Minibinder variants against holo-[acyl-carrier-protein] synthase

The target was holo-[acyl-carrier-protein] synthase from Campylobacterales.

Target sequence: MVGCDIVACSRIEKIYNRHKTFFLDKFLSKKEQTYIKNSNTLAGFWAIKEAASKALGVGISKECSFFDIIISKDDKNAPYIDFSQKVIKNFNIKSSSVSMAHDGGFAIAIVTIETLSKDNLA

Starting binder: SPNAPFENGEMTGEEMLDVLDEINAAGERRDRARIVELLREHALYFGPDAAAALASYEEDWRRN

Predicted structure:
């Protein structure tokens, strides 16, 4: 399954400049907030979570909230994602990957999710 | 269903950005009535933070 999202970095910056941690607290855990160095990183994390929810086919919803999608950094400072146990179980998630880029004032993310079919678990 | 979150007053990501954009624009206009309307309309999202959100704009207005 594949999801994609693009967001203007300036839109995220304007919202963050006014709402600060109130905005961050609506879509990022405290741990995830420690990775935020600038508005470009913040826009990237937004795009990743939106792309992941779209890859699951549900968008941000009761089935998959912002907090069901967990962003971390690897030892090369590249983002990777994981999911809550609820989402892993409900969608039969086997693995996932993320690619993220910035260009022309936009953040773009692509998320792929490999699932186990229940019909194939015989 | 995938559409059920909207019925519970939860916001999608795009709806959240749209609401926060409009609150920011209303704050720049000093349009208190519009800010109150948006906070009331999305009360489940703002919850106990609704009063703090409005107070933030009012404090900035007093400083200018």
């Amino acid at each position: 399954m594949v999801g994609c999202d693009i967001v203007a970095c300036s839109r995220i910056e304007k919202i963050y400049n006014r709402h600060k941690t109130f905005f961050l607290d609506k879509f990022l855990s405290k741990k995830e907030q420690t990775y935020i160095k600038n508005s470009n990183t913040l826009a990237g994390f937004w795009a990743i979570k939106e792309a992941a929810s779209k890859a699951l086919g549900v968008g941000i919803s009761k089935e998959c909230s912002f907090f069901d999608i967990i962003i971390s950094k690897d030892d090369k400072n590249a983002p990777y994602i994981d999911f809550s146990q609820k989402v892993i179980k409900n969608f039969n998630i086997k693995s996932s990957s993320v690619s993220m880029a910035h260009d022309g004032g936009f953040a773009i993310a692509i998320v792929t999710i490999e699932t186990l079919s229940k019909d194939n678990l015989a | 269903s995938p559409n059920a979150p909207f019925e519970n007053g939860e916001m999608t990501g795009e709806e959240m950005l749209d609401v926060l954009d409009e609150i920011n624009a209303a704050g720049e206009r000093r349009d208190r009535a519009r800010i109150v309307e948006l906070l009331r309309e999305h009360a489940l999202y703002f919850g106990p933070d609704a009063a703090a959100a409005l107070a933030s704009y009012e404090e900035d207005w007093r400083r200018n």

All structures and binding effects described here were computed, and none was measured.

The predicted affinity conferred by the binder mutations p.Pro5Gln and p.Tyr45Ser trailed that of the starting baseline. Both lay in loops. Pro5 had no steady target contact, whereas Tyr45 had rested against target Phe22 and Lys26, with a backbone hydrogen bond to the lysine. The mutant could not be placed reliably. Losing the large ring was a plausible cause, though neither mutation was tested alone.

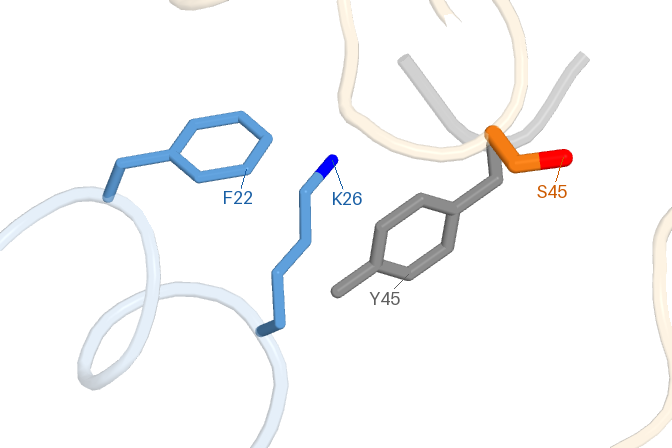
The p.Tyr45Ser site overlaid on the baseline pose, with the old side chain gray, the new one orange, and target Phe22 and Lys26 blue. The close-ups each come from a single predicted structure, whose polar contacts are dashed; a bond that most other predictions lack is treated as absent in the text.

When p.Leu17His and p.Asp18Pro were introduced into helix 1, predicted binding weakened. Leu17 had nestled among target Arg11, Ile12, Ile15, Phe23 and Trp46, and Asp18 had formed a salt bridge with Arg11. No dependable complex emerged. A polar ring in a greasy patch, a lost charge and a proline in a helix could each have contributed.

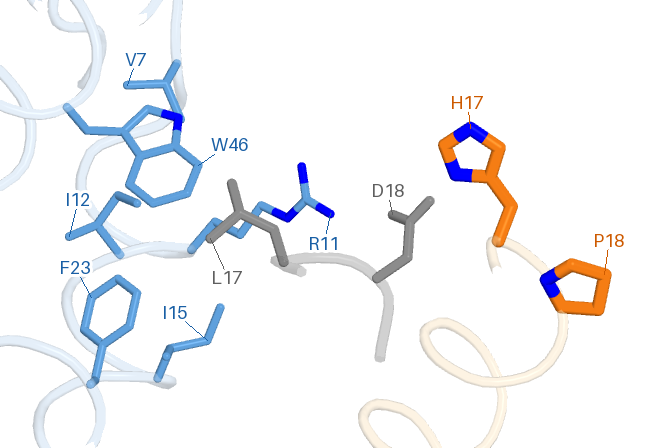
Overlay of p.Leu17His and p.Asp18Pro near target Arg11, Ile12, Ile15, Phe23 and Trp46.

The mutation p.Tyr45Asp was predicted to leave the binder holding the target less tightly. Its binding mode was uncertain, but a short carboxylate probably made a poor substitute for the ring against target Phe22 and the hydrocarbon stem of Lys26, despite the lysine's positive charge.

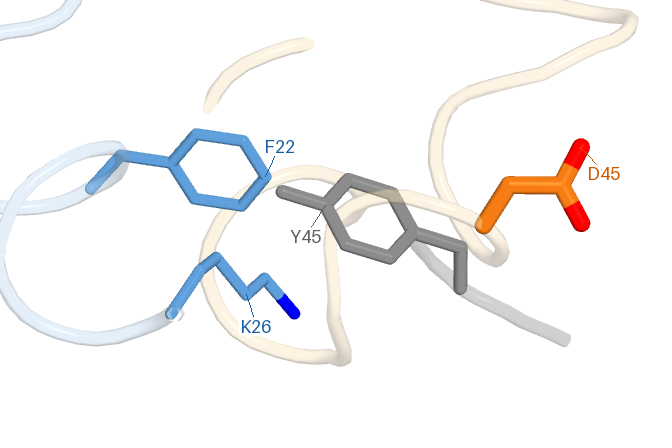
Overlay of p.Tyr45Asp near target Phe22 and Lys26.

With p.Ser56Glu and p.Tyr57Leu in helix 3, computed affinity fell below the baseline's. Ser56 had only grazed target Arg18, while Tyr57 had lain against Arg18 and His19. The mutant found no convincing position. A flat ring may have suited those planar side chains better than leucine, although the added glutamate could also have been responsible.

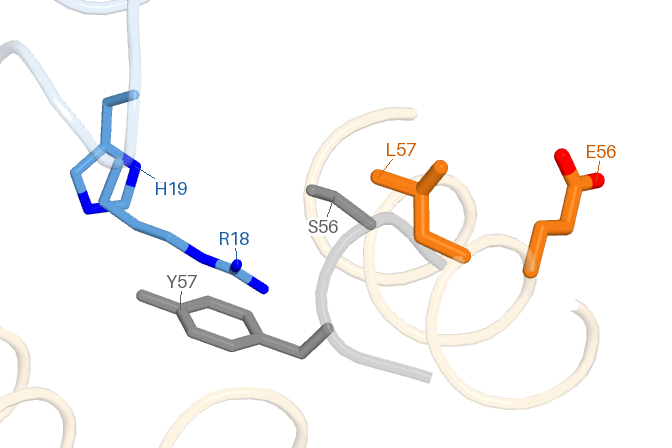
Overlay of p.Ser56Glu and p.Tyr57Leu near target Arg18 and His19.

Introducing p.Tyr45Phe and p.Tyr57Phe weakened modelled binding. Both rings were retained, and only their hydroxyls were removed, yet the complex could no longer be modelled with confidence. Neither hydroxyl had an identified hydrogen bond to the target, so the contacts did not explain the result.

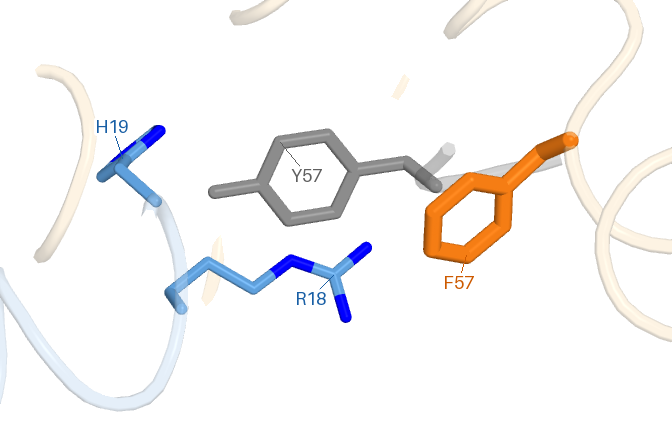
Overlay of p.Tyr57Phe near target Arg18 and His19.

Together, p.Asp21Tyr and p.Asn24Val in helix 1 were expected to loosen binding. Asp21 had made a salt bridge with target Arg11, and Asn24 had touched target Arg18 and hydrogen-bonded to His19. The mutant's placement was unresolved, but tyrosine could not supply that charge, nor valine that side-chain hydrogen bond.

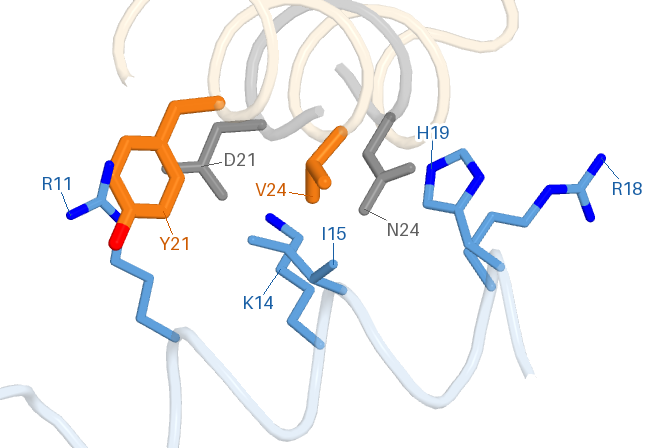
Overlay of p.Asp21Tyr and p.Asn24Val near target Arg11, Arg18 and His19.

The predicted affinity conferred by p.Tyr45Leu far exceeded that of the baseline. Leucine kept the loop's contacts with target Phe22 and Lys26, including the backbone hydrogen bond. Elsewhere, binder Asn3 gained contact with target Phe67, and binder Phe6 with target Phe66, which binder Met16 no longer touched. Since position 45 kept its partners, the contacts there did not explain the gain; a smaller nonpolar side chain perhaps let the binder seat more comfortably. This mutant became the baseline.

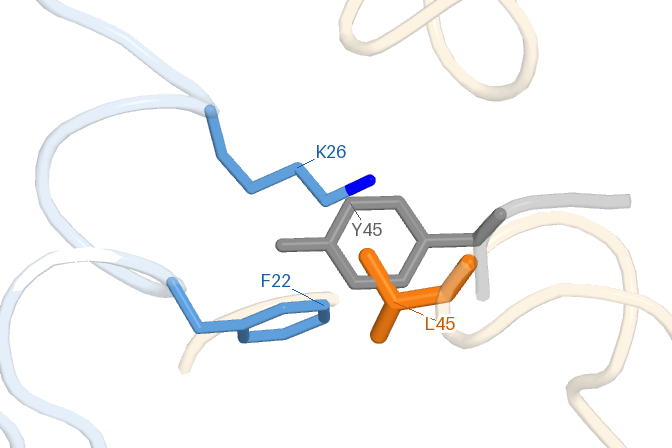
Close-up of p.Tyr45Leu with target Phe22 and Lys26.

When p.Leu20Gln was introduced into helix 1, predicted binding weakened sharply. Leu20 had fitted against target Ile15, His19 and Phe23, and the mutant had no reliable docked position. Burying an amide on this largely nonpolar surface probably cost hydrogen bonds to water without replacing them.

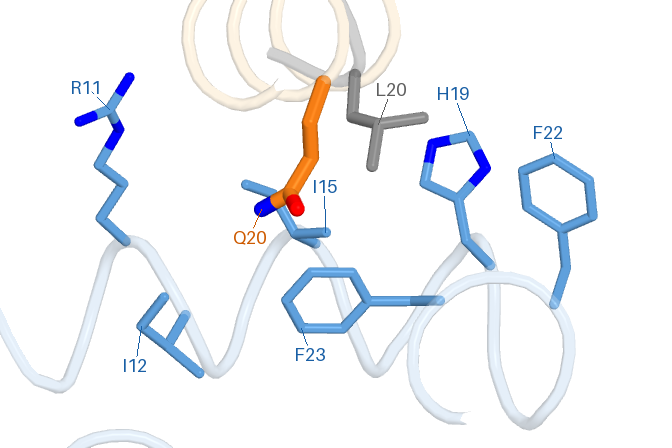
Overlay of p.Leu20Gln near target Ile15, His19 and Phe23.

On its own, p.Leu17His left the binder with a far looser predicted grip. No trustworthy arrangement replaced the leucine's contacts with target Arg11, Ile12, Ile15, Phe23 and Trp46. Histidine was thus damaging even without the neighboring proline, suggesting that this patch needed a hydrophobic partner.

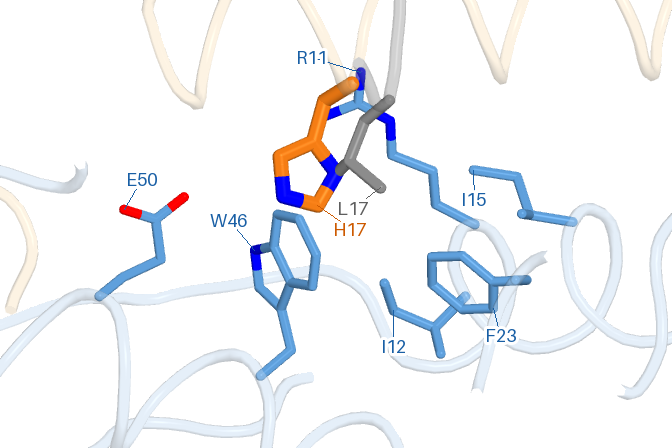
Overlay of p.Leu17His near target Arg11, Ile12, Ile15, Phe23 and Trp46.

Computed affinity with p.Leu20Asn and p.Leu45Arg lagged far behind the baseline's. The mutant could not be positioned with confidence. Asparagine may have repeated glutamine's mismatch with target Ile15 and Phe23, while arginine would have brought a positive charge near target Lys26. Their shares of the loss could not be separated.

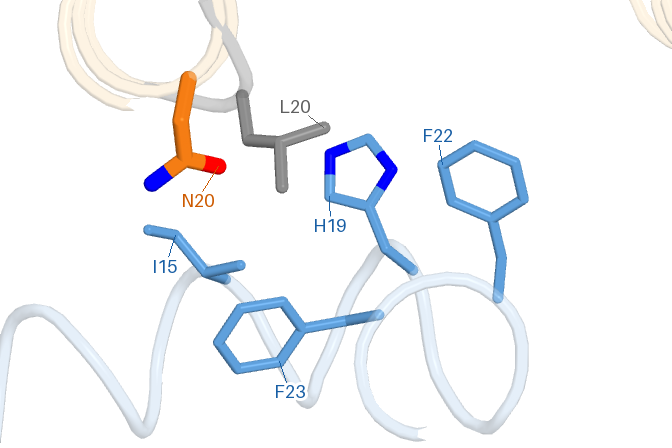
Overlay of p.Leu20Asn near target Ile15, His19, Phe22 and Phe23.

Introducing p.Phe6Tyr and p.Asn24Glu improved predicted binding. In the N-terminal loop, Phe6 had leaned on target Ile60 and Phe66 and shared a backbone hydrogen bond with Lys62, whereas Tyr6 merely brushed target Ser65 and Phe67. In helix 1, Asn24 had touched target Arg18 and hydrogen-bonded to His19 and the Lys14 backbone; Glu24 instead lay along Lys14 and formed a salt bridge with Arg18. Binder Ser56 also gained a backbone hydrogen bond to Arg18, while binder Leu17 lost contact with target Ile15. Both mutations were carried into the baseline.

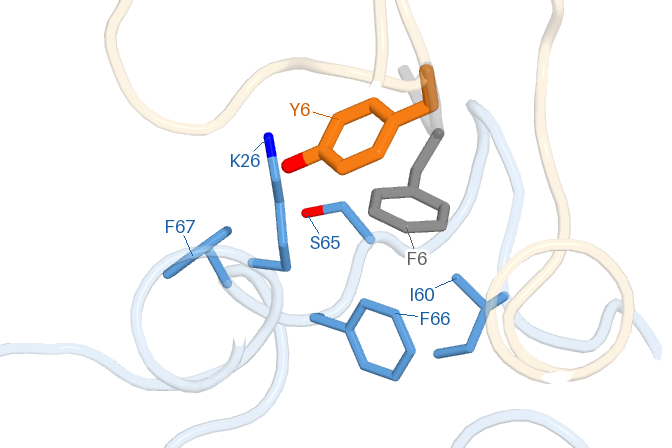
Close-up of p.Phe6Tyr with target Ile60, Ser65, Phe66 and Phe67.

The reversion p.Glu24Asn was predicted to leave the binder attached far less tightly. Asparagine recovered its former contacts, and binder Leu17 met target Ile15 again. However, the salt bridge from position 24 to target Arg18 disappeared, as did the Ser56 backbone hydrogen bond and a salt bridge between binder Glu28 and target Lys14. Because Tyr6 stayed, this mutant isolated position 24 and suggested that glutamate, by matching a basic patch, had supplied the preceding gain.

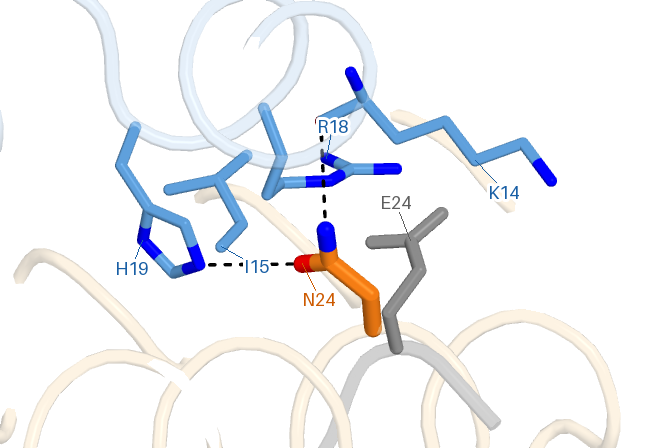
Close-up of p.Glu24Asn with target Lys14, Ile15, Arg18 and His19.

The modelled affinity conferred by p.Asp21Tyr and p.Leu45Asp fell far short of the baseline's. No credible complex was obtained. The first mutation removed an acid paired with target Arg11, and the second removed the nonpolar side chain lying against target Lys26. Aspartate at position 45 had already fared poorly alone, so the cost of Tyr21 remained unknown.

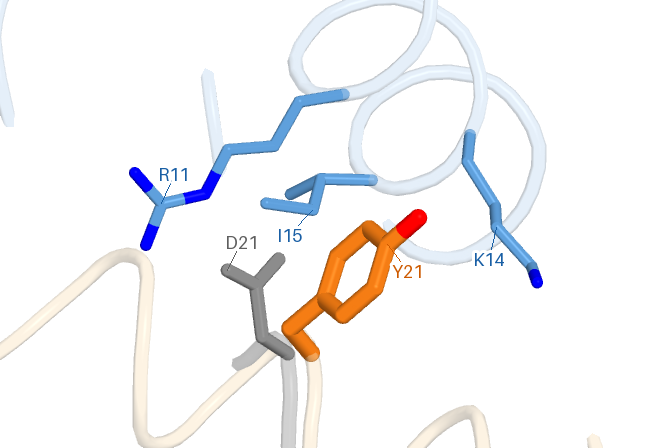
Overlay of p.Asp21Tyr near target Arg11, Lys14 and Ile15.

When p.Met16Leu in helix 1 and p.Phe46Met in a loop were introduced, computed binding weakened. Position 16 still met target Lys26 and Trp46, and position 46 still met target Phe22, although binder Glu24 lost contact with target Lys14. The contacts explained little. Methionine's flexibility at 16 or a ring-to-ring fit at 46 may have mattered.

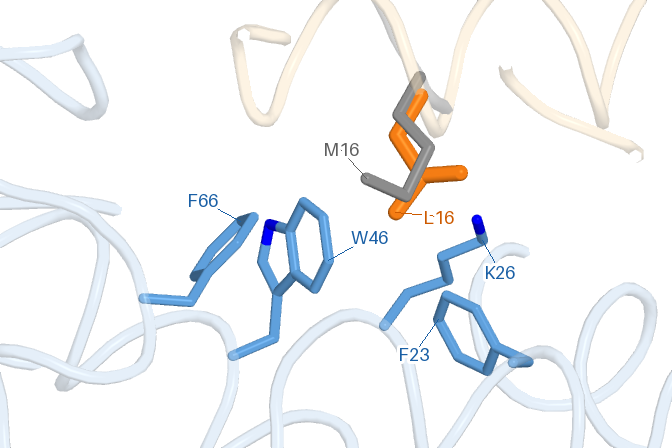
Close-up of p.Met16Leu with target Phe23, Lys26, Trp46 and Phe66.

In helix 3, p.Ala53Ile was predicted to leave the binder holding the target more tightly. Alanine had scarcely reached target His19, whereas isoleucine pressed against both His19 and Phe22. The larger hydrophobic side chain probably filled spare room at the interface. This mutant became the baseline.

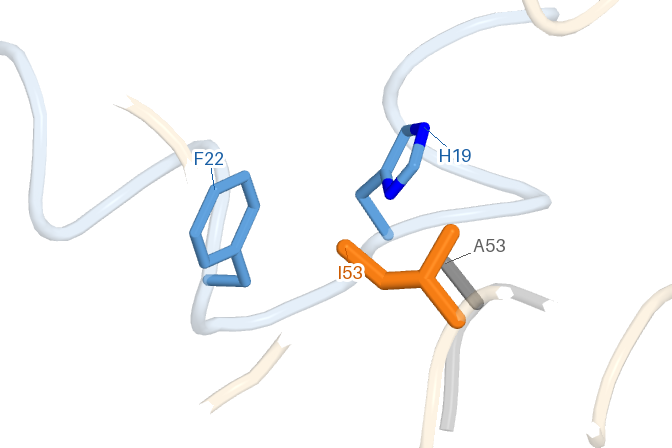
Close-up of p.Ala53Ile with target His19 and Phe22.

The predicted affinity conferred by p.Tyr57Trp trailed that of the baseline. Tryptophan still rested on target Arg18, but binder Glu24 lost both its contact with target Lys14 and its salt bridge with Arg18, and binder Ile53 parted from target Phe22. The bulkier ring apparently disturbed its neighbors.

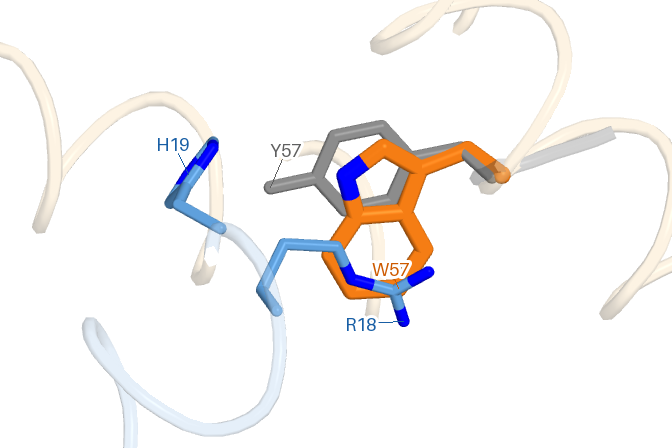
Close-up of p.Tyr57Trp with target Arg18 and His19.

The best design carried p.Phe6Tyr, p.Asn24Glu, p.Tyr45Leu and p.Ala53Ile. It was predicted to bind far better than the starting binder, and its interface was modelled with confidence.

Final binder: SPNAPYENGEMTGEEMLDVLDEIEAAGERRDRARIVELLREHALLFGPDAAAILASYEEDWRRN

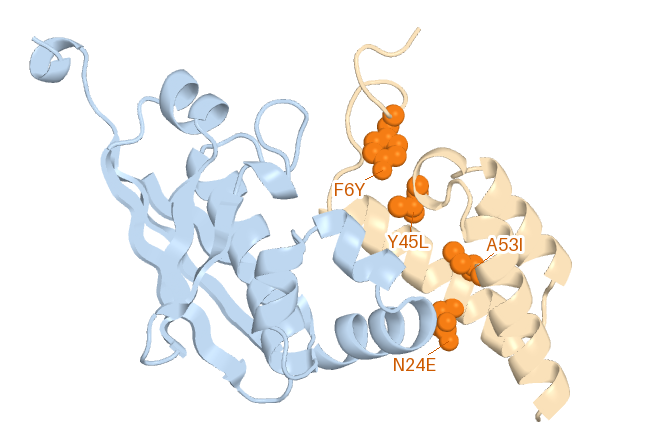
The whole final complex, with the target pale blue, the binder pale orange and the side chains that differ from the start as orange spheres.

Overall, the predictions favored a hydrophobic center flanked by acids. In the center, binder Leu17 and Leu20 together covered target Ile12, Ile15, Phe23 and Trp46. Beside them, binder Met16 and Leu45 lay against target Lys26, and binder Phe46 and Ile53 against target Phe22. Leucine was the best residue tried at 45, and isoleucine was preferred to alanine at 53. Among the binder's acids, Glu14, Asp18 and Asp21 paired with target Arg11, Glu28 with target Lys14, and Glu24 and Asp60 with target Arg18, though only Glu24 was tested in isolation.

The predictions argued against the polar replacements tried at binder positions 17 and 20, aspartate at 45, asparagine at 24 and enlarging Tyr57 to tryptophan. Replacements of Met16, Asp18, Asp21 and Phe46 were tried only in double mutants, so the case for keeping each was weaker, and Tyr6 showed no predicted benefit of its own.